Fitting a nanobody to a duck C-type lectin domain

A loop tyrosine, with an arginine for a neighbor, sits in the surface this nanobody is designed to recognize. The target is a C-type lectin domain-containing protein from Anas, a genus of ducks. All structures here are modelled, and every effect on binding is a computed judgment of the interface rather than a measurement.

The target sequence: MAVCLSVCLSADGGGCELCPVGWTLHRRKCFWVTSKSSSWRESRENCSHQRAQLLVPEDQGELDFLNRVIQKPTRYFWIGLSQPSVGMAWTWLDGSRLDQSRFNLSTPNASGACGALREDRIISETCGSALAWICQKEAVLL

The starting nanobody: DVQLQESGGGLVQAGGSLRLSCAASGSILSFFTVGWWRQAPGKEREFVARIFRDGDISLADSVKGRFTISIDSAENTLALQMNRLKPEDTAVYYCFAYRDDDYWGQGTQVTVSS

A model of the two together, with the target as the first chain:
């Protein structure tokens, strides 16, 4: 277990939002951005092993925040978005469909079936490609 | 395993032009992202220009309209055409490529005299 000490030090005994050591806290969520690269499937499994899941962003503001803190404008990061089969809607890991009006998207021109974050934009990429990834989990409220 | 070699740096008068090239030990098209960074003495390495695999290009605001980035697939090189050079463009220019990791060249010096 790991905690964000700076958040807890200011509490008068009220709620603290806690993330594991090395994870980034933002709006009650914890994010972990990897330096290693793996396929989309392996990345999903790696997040699960940490009792987390690949990123399912709440809104564009969350992507903008991640872009600012990552500061790697050349990197691609797997997120929890995929097209289950040809012709099916793009679907987040929470089961919701991608609403293209809610996010900055790059025009997909590849045959990829998995979603990635590139800067502040969602793009599609071949699921077997080795990319870094972003895990998320809920912050622990104490 | 991945080697990047820059060429084309040198001394040039303000207002002049230079063309940098970067050769990769493998196919330049195998990378997700290729680009150029630069570092002036005493400063942090800063972004200049990049191309993503899908052809999306971005340049730093300080070089827009003056620099052009391109890939020559026949020559297997990444190029940076630098026009209307200013003294503040003086720096070591690094070729960058991203695939499974970040790869950097050794850098080439560009010096712009006033």
């Amino acid at each position: 277990m790991a905690v964000c000490l700076s958040v807890c030090l200011s509490a008068d005994g009220g709620g603290c939002e806690l993330c594991p050591v090395g994870w980034t806290l933002h709006r009650r969520k914890c994010f972990w951005v990897t330096s290693k690269s793996s396929s989309w499937r392996e990345s999903r499994e790696n997040c699960s092993h940490q009792r987390a899941q690949l990123l399912v962003p709440e809104d564009q503001g969350e992507l903008d925040f991640l872009n600012r803190v990552i500061q790697k404008p050349t990197r691609y990061f797997w997120i929890g978005l995929s097209q289950p089969s040809v012709g099916m809607a793009w679907t987040w890991l929470d089961g919701s469909r991608l609403d293209q009006s809610r996010f900055n998207l790059s025009t997909p021109n590849a045959s990829g079936a998995c979603g990635a974050l590139r800067e502040d934009r969602i793009i599609s990429e071949t699921c077997g490609s080795a990319l870094a990834w972003i895990c998320q989990k809920e912050a622990v409220l104490l | 395993d991945v080697q990047l070699q820059e060429s084309g740096g040198g001394l040039v008068q303000a207002g002049g032009s230079l063309r940098l090239s970067c050769a990769a030990s493998g196919s330049i098209l195998s990378f997700f992202t290729v680009g150029w960074w630069r570092q002036a003495p005493g400063k942090e390495r800063e972004f200049v220009a990049r191309i993503f695999r899908d052809g999306d290009i971005s340049l730093a605001d300080s070089v827009k309209g003056r620099f052009t980035i391109s890939i020559d697939s026949a020559e297997n090189t990444l190029a940076l055409q630098m026009n209307r050079l200013k003294p503040e463009d003086t720096a070591v220019y690094y070729c960058f490529a991203y695939r499974d990791d970040d790869y950097w060249g050794q850098g080439t010096q560009v010096t712009v005299s006033s």

Residues are numbered sequentially along each chain, without an antibody scheme. In the nanobody's first binding loop, CDR1, Phe32 rests against target Tyr76, while Thr33 hydrogen bonds to the backbone of target Thr74. CDR2 forms salt bridges with target Arg118, Glu119, Arg121 and Glu125, and CDR3 meets target Thr74 and Arg75. Each round alters the running best, initially this starting nanobody.

What happens on changing phenylalanine 31 to leucine in CDR1? The replacement is predicted to impair binding severely. Phe31 has no consistent contact with the target, yet the variant cannot be placed reliably. The contacts do not explain this, though the ring may help shape its loop.

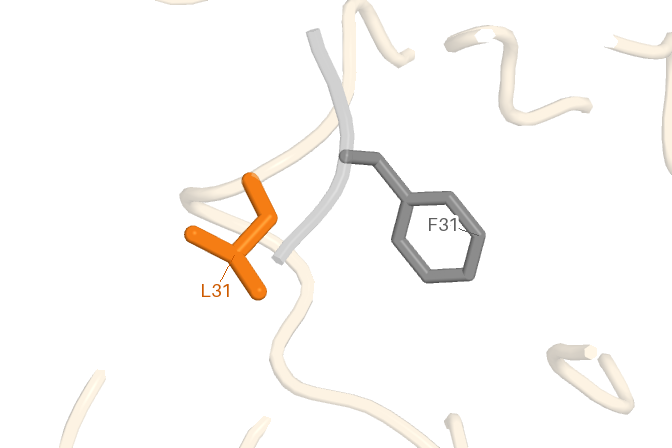
Phenylalanine 31 to leucine is overlaid on the earlier pose, with the old side chain gray and the new one orange; target residues, blue in other close-ups, are too distant to appear. Dashes in these pictures mark polar contacts in a single prediction; the text follows the consensus of the predictions, so the two can differ.

How about phenylalanine 52 to glutamate in CDR2, together with tyrosine 98 to valine in CDR3? The pair ranks far lower. Phe52 lies against target Tyr76, Arg118 and Glu119, and Tyr98 against target Arg75. With both rings gone, no convincing complex emerges. Lost packing is a plausible cause, but either replacement could be responsible.

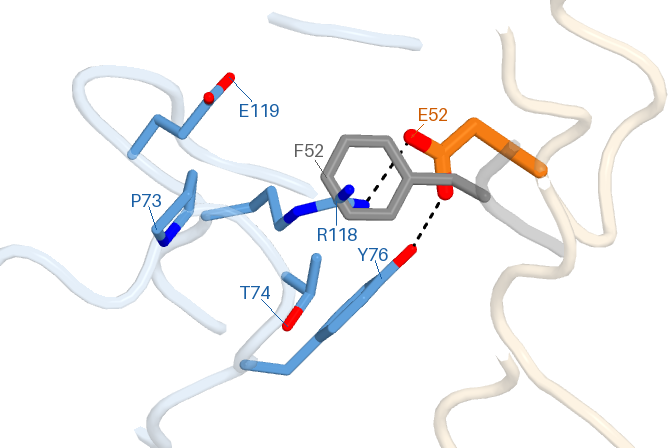
Phenylalanine 52 to glutamate is shown with target Pro73, Thr74, Tyr76, Arg118 and Glu119.

What does tyrosine 98 to arginine do? It makes a much poorer predicted binder, whose position on the target is uncertain. Tyrosine offers target Arg75 a flat, neutral surface. Arginine brings a positive charge instead, which may repel that residue as well as sacrificing the ring.

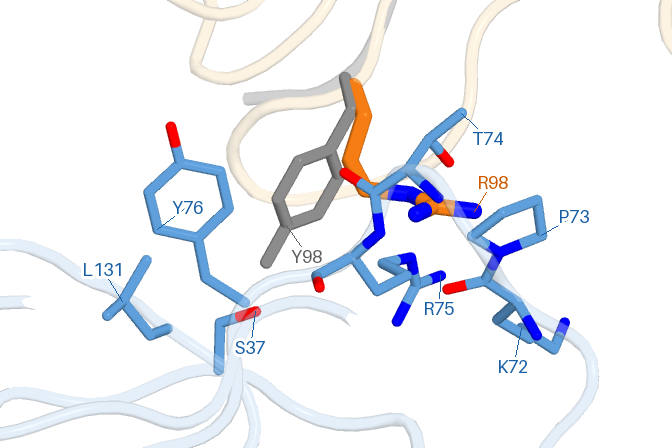
Tyrosine 98 to arginine is overlaid on the earlier pose near target Thr74, Arg75 and Tyr76.

How does arginine 50 to tryptophan fare in CDR2? It ranks about level, and the starting design stays. A salt bridge to target Glu119 gives way to packing against target Pro73 and Thr74, while nanobody Phe52 loses contact with target Tyr76 and Glu119. The broad new ring may roughly repay those losses.

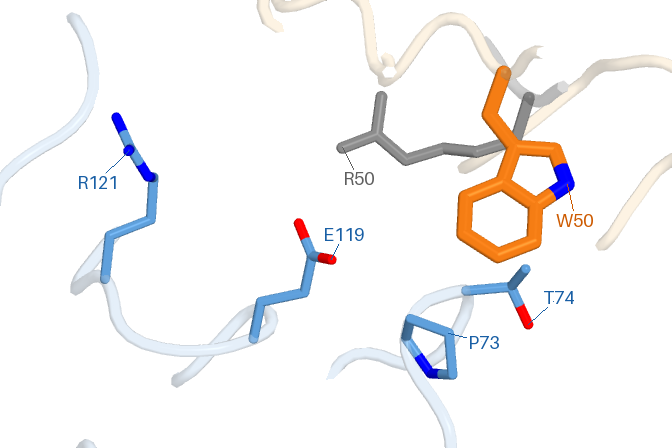
Arginine 50 to tryptophan is shown with target Pro73, Thr74, Glu119 and Arg121.

And aspartate 102 to glutamine in CDR3? This is predicted to impair binding. Asp102 forms a salt bridge with target Arg75, and the variant has no dependable placement. Glutamine can hydrogen bond but is neutral, which suggests that the charge matters here.

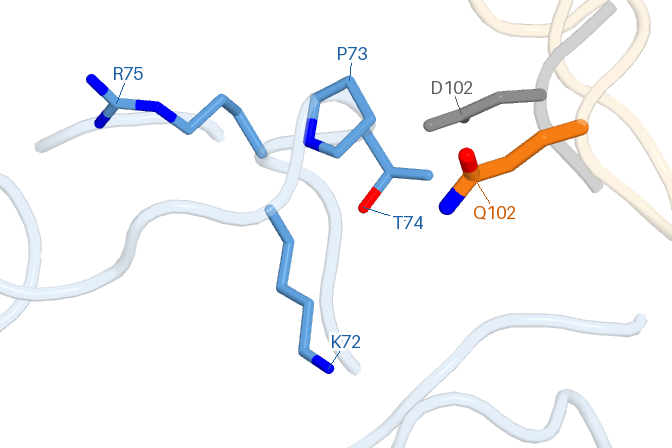
Aspartate 102 to glutamine appears beside target Lys72, Pro73, Thr74 and Arg75.

What comes of aspartate 54 to glutamate in CDR2? It is predicted to improve binding and becomes the running best. Glutamate keeps the salt bridge to target Arg118, adds a hydrogen bond to target Tyr76, and nestles against both and against target Ser106. Nanobody Phe52 loses its contact with target Glu119. The extra methylene probably lets the same charge reach more partners.

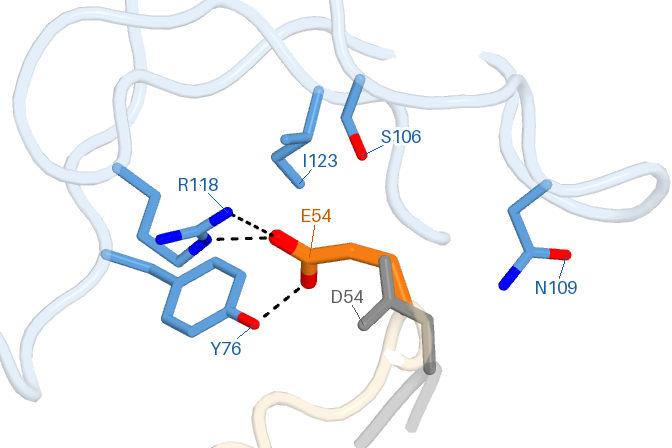
Aspartate 54 to glutamate is shown with target Tyr76, Ser106 and Arg118.

What if a round combines phenylalanine 32 to histidine with phenylalanine 52 to tyrosine? The design ranks higher, and both replacements carry forward. His32 retains the backbone hydrogen bond to target Tyr76 and packing with target Tyr76, Glu125 and Leu131, though not Ser129. Tyr52 keeps the ring contacts with target Tyr76 and Arg118, now touches target Pro73, and hydrogen bonds to that proline's backbone and to target Glu119. Nanobody Arg53 loses a backbone hydrogen bond to target Tyr76. The added hydroxyl is an appealing explanation, but this round cannot divide the credit.

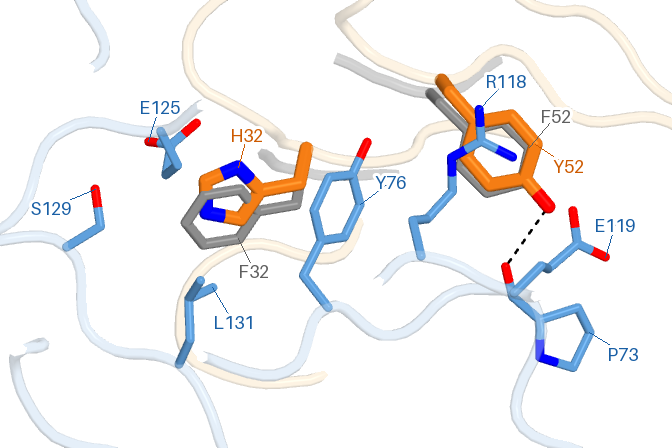
Phenylalanine 32 to histidine and phenylalanine 52 to tyrosine appear with target Pro73, Tyr76, Glu119 and Glu125.

How do threonine 33 to serine and tyrosine 52 to arginine fare together? They give a far poorer predicted binder, with no reliable arrangement on the target. Serine lacks a methyl group that may help Thr33 fit against target Thr74. Arginine removes the ring and hydroxyl of Tyr52 and could bring positive charge near target Arg118. Either or both may be costly.

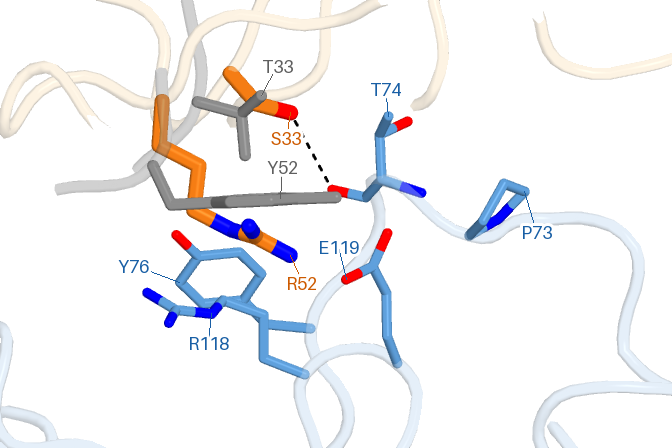
Threonine 33 to serine and tyrosine 52 to arginine appear with target Thr74, Tyr76, Arg118 and Glu119.

What about arginine 50 to phenylalanine? It ranks far lower. The ring keeps contact with target Pro73 and adds Thr74, but the salt bridge to target Glu119 disappears, and nanobody His32 loses its packing against target Glu125. Tryptophan makes a similar trade in the starting design at little cost. Perhaps the smaller ring compensates less, or the intervening replacements make the bridge more valuable.

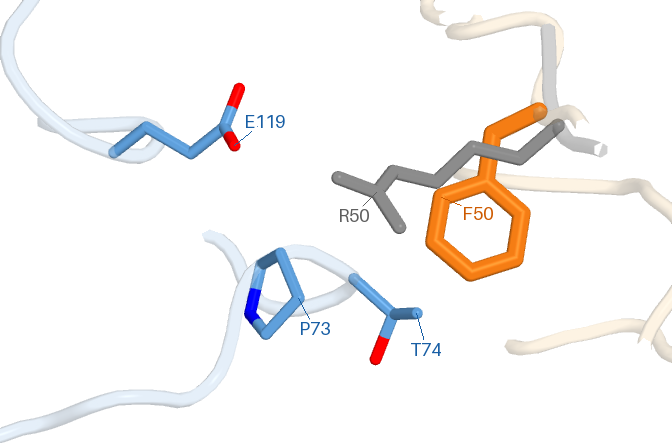
Arginine 50 to phenylalanine is shown with target Pro73, Thr74 and Glu119.

Where does phenylalanine 96 to methionine, in CDR3, leave the design? It ranks lower. Methionine still meets target Thr74, and nanobody Tyr98 now does too. However, nanobody Arg50 loses its bridge to target Glu119, and His32 its packing with target Glu125. A rigid ring may seat the whole interface better than a flexible chain does.

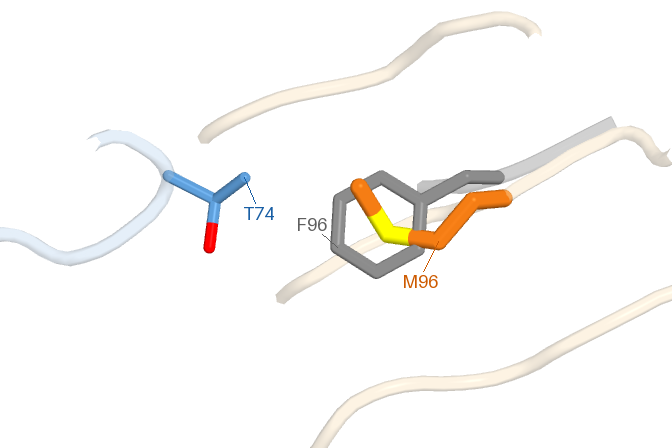
Phenylalanine 96 to methionine appears beside target Thr74.

What follows from tyrosine 98 to phenylalanine plus aspartate 100 to phenylalanine? The combination is predicted to impair binding greatly. In the running best, Tyr98 lies against target Arg75 and Tyr76, while Asp100 only grazes target Ser37 and Ala130. The variant cannot be positioned with confidence, and the missing hydroxyl cannot be judged apart from the new bulk in CDR3.

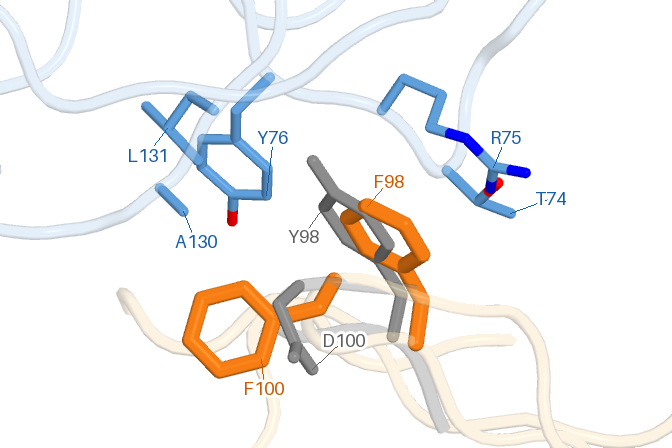
Tyrosine 98 to phenylalanine and aspartate 100 to phenylalanine appear with target Arg75, Tyr76 and Ala130.

How does aspartate 102 to glycine turn out? It is a much poorer predicted binder, with no clear fit to the target. Like glutamine, glycine cannot form the salt bridge to target Arg75. It also removes the side chain and may loosen the loop, which could explain the larger penalty.

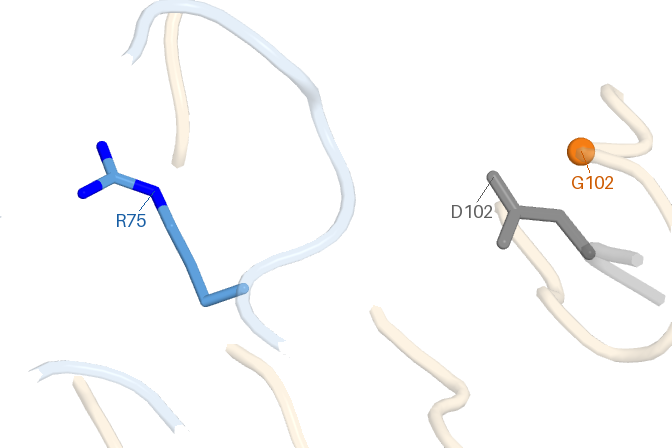
Aspartate 102 to glycine is shown beside target Arg75.

And aspartate 100 to glycine? This is predicted to improve binding and joins the running best. The position still only brushes target Ser37 and Ala130. The gains lie in CDR2, where Arg53 recovers its backbone hydrogen bond to target Tyr76 and Asp56 settles against target Arg118. The effect seems indirect, perhaps arising from a freer backbone or the removal of an unpaired charge.

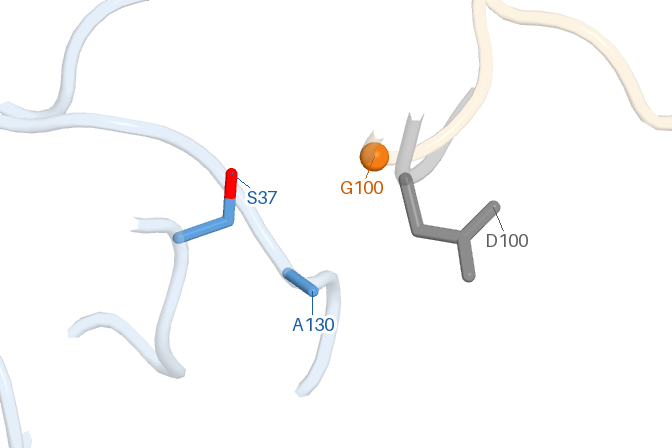
Aspartate 100 to glycine is shown with target Ser37 and Ala130.

What happens with arginine 50 to leucine alongside tyrosine 98 to glutamine? The design ranks far lower. Leu50 gives up target Pro73 and the Glu119 salt bridge, and scarcely reaches target Thr74. Gln98 keeps contact with target Arg75 and adds packing and hydrogen bonds to Thr74, while nanobody Glu54 gains packing with target Arg118. These additions apparently cannot offset the combined loss of a charge pair and a ring.

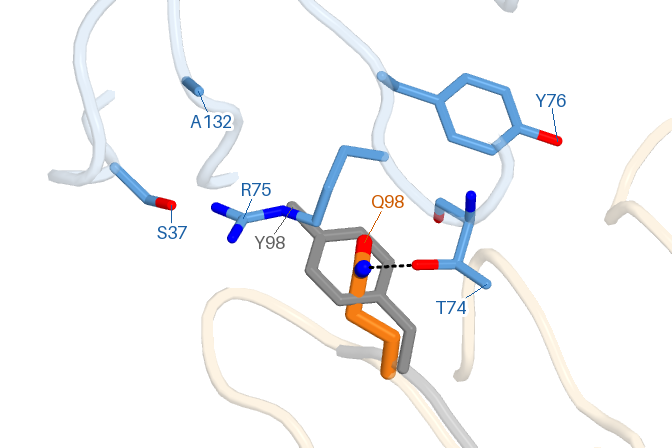
Tyrosine 98 to glutamine appears with target Thr74, Arg75 and Tyr76.

What does tyrosine 98 to threonine do? It is predicted to impair binding sharply. The short side chain loses target Arg75 and only skims Thr74. Hydrogen bonds from nanobody His32 to target Glu125 and from nanobody Arg53 to target Tyr76 also vanish, suggesting that the tyrosine supports contacts beyond its own.

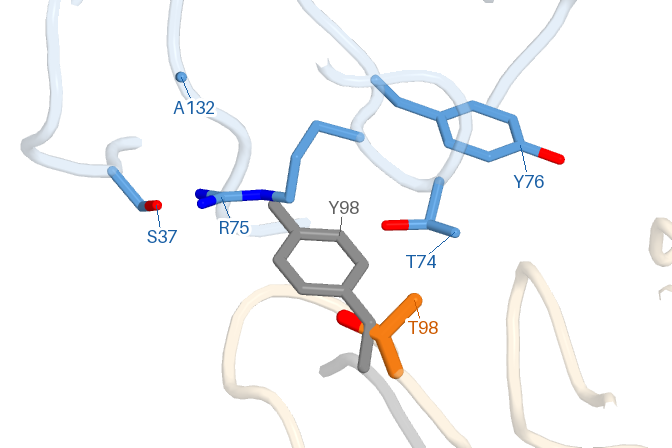
Tyrosine 98 to threonine is shown with target Thr74, Arg75 and Tyr76.

How about histidine 32 to valine with arginine 50 to tyrosine? The result is a far poorer predicted binder, without a trustworthy modelled complex. Valine cannot reproduce histidine's side-chain hydrogen bond to target Glu125, and tyrosine cannot form a salt bridge with target Glu119. How much each matters is unresolved.

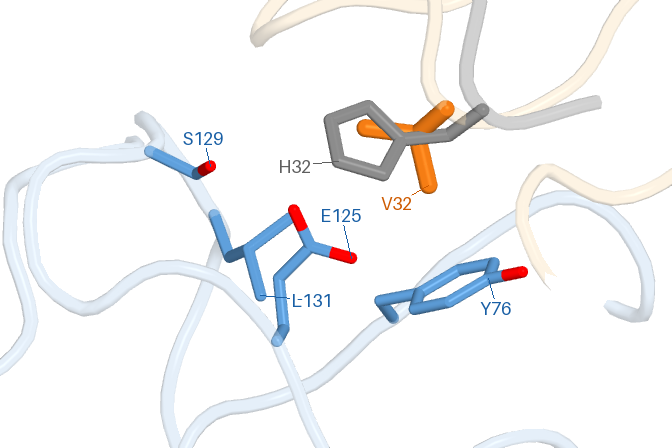
Histidine 32 to valine appears with target Tyr76, Glu125, Ser129 and Leu131.

The best design overall ranks far higher than the start and has a confidently predicted interface. It carries phenylalanine 32 to histidine, phenylalanine 52 to tyrosine, aspartate 54 to glutamate and aspartate 100 to glycine.

Its sequence: DVQLQESGGGLVQAGGSLRLSCAASGSILSFHTVGWWRQAPGKEREFVARIYREGDISLADSVKGRFTISIDSAENTLALQMNRLKPEDTAVYYCFAYRGDDYWGQGTQVTVSS

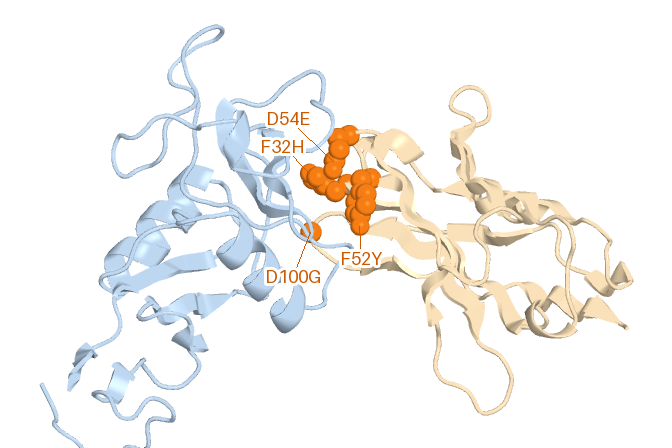
The final complex shows the target in pale blue and the nanobody in pale orange, with side chains that differ from the start as orange spheres.

The predictions favor a binder that surrounds target Tyr76 with side chains able both to pack and to hydrogen bond: His32 and Tyr52, which arrive as a pair, and the longer acid Glu54. They also favor matched charges, with nanobody Glu54 and Asp56 facing target Arg118, Arg50 facing target Glu119, and Arg53 facing target Glu125, although positions 53 and 56 are untested. Target Arg75 is best served by a ring and an acid, Tyr98 and Asp102, while nanobody Thr33, Trp37 and Phe96 cover target Thr74. At the edge, nanobody position 100 does better as glycine than as aspartate.

The same predictions argue against neutralizing nanobody Asp102, putting a short or positive side chain in place of Tyr98, or trading the rings of Phe31 and Phe96 for nonaromatic chains. Arg50 is best kept too, since only tryptophan matches it, and that comparison comes from the starting design.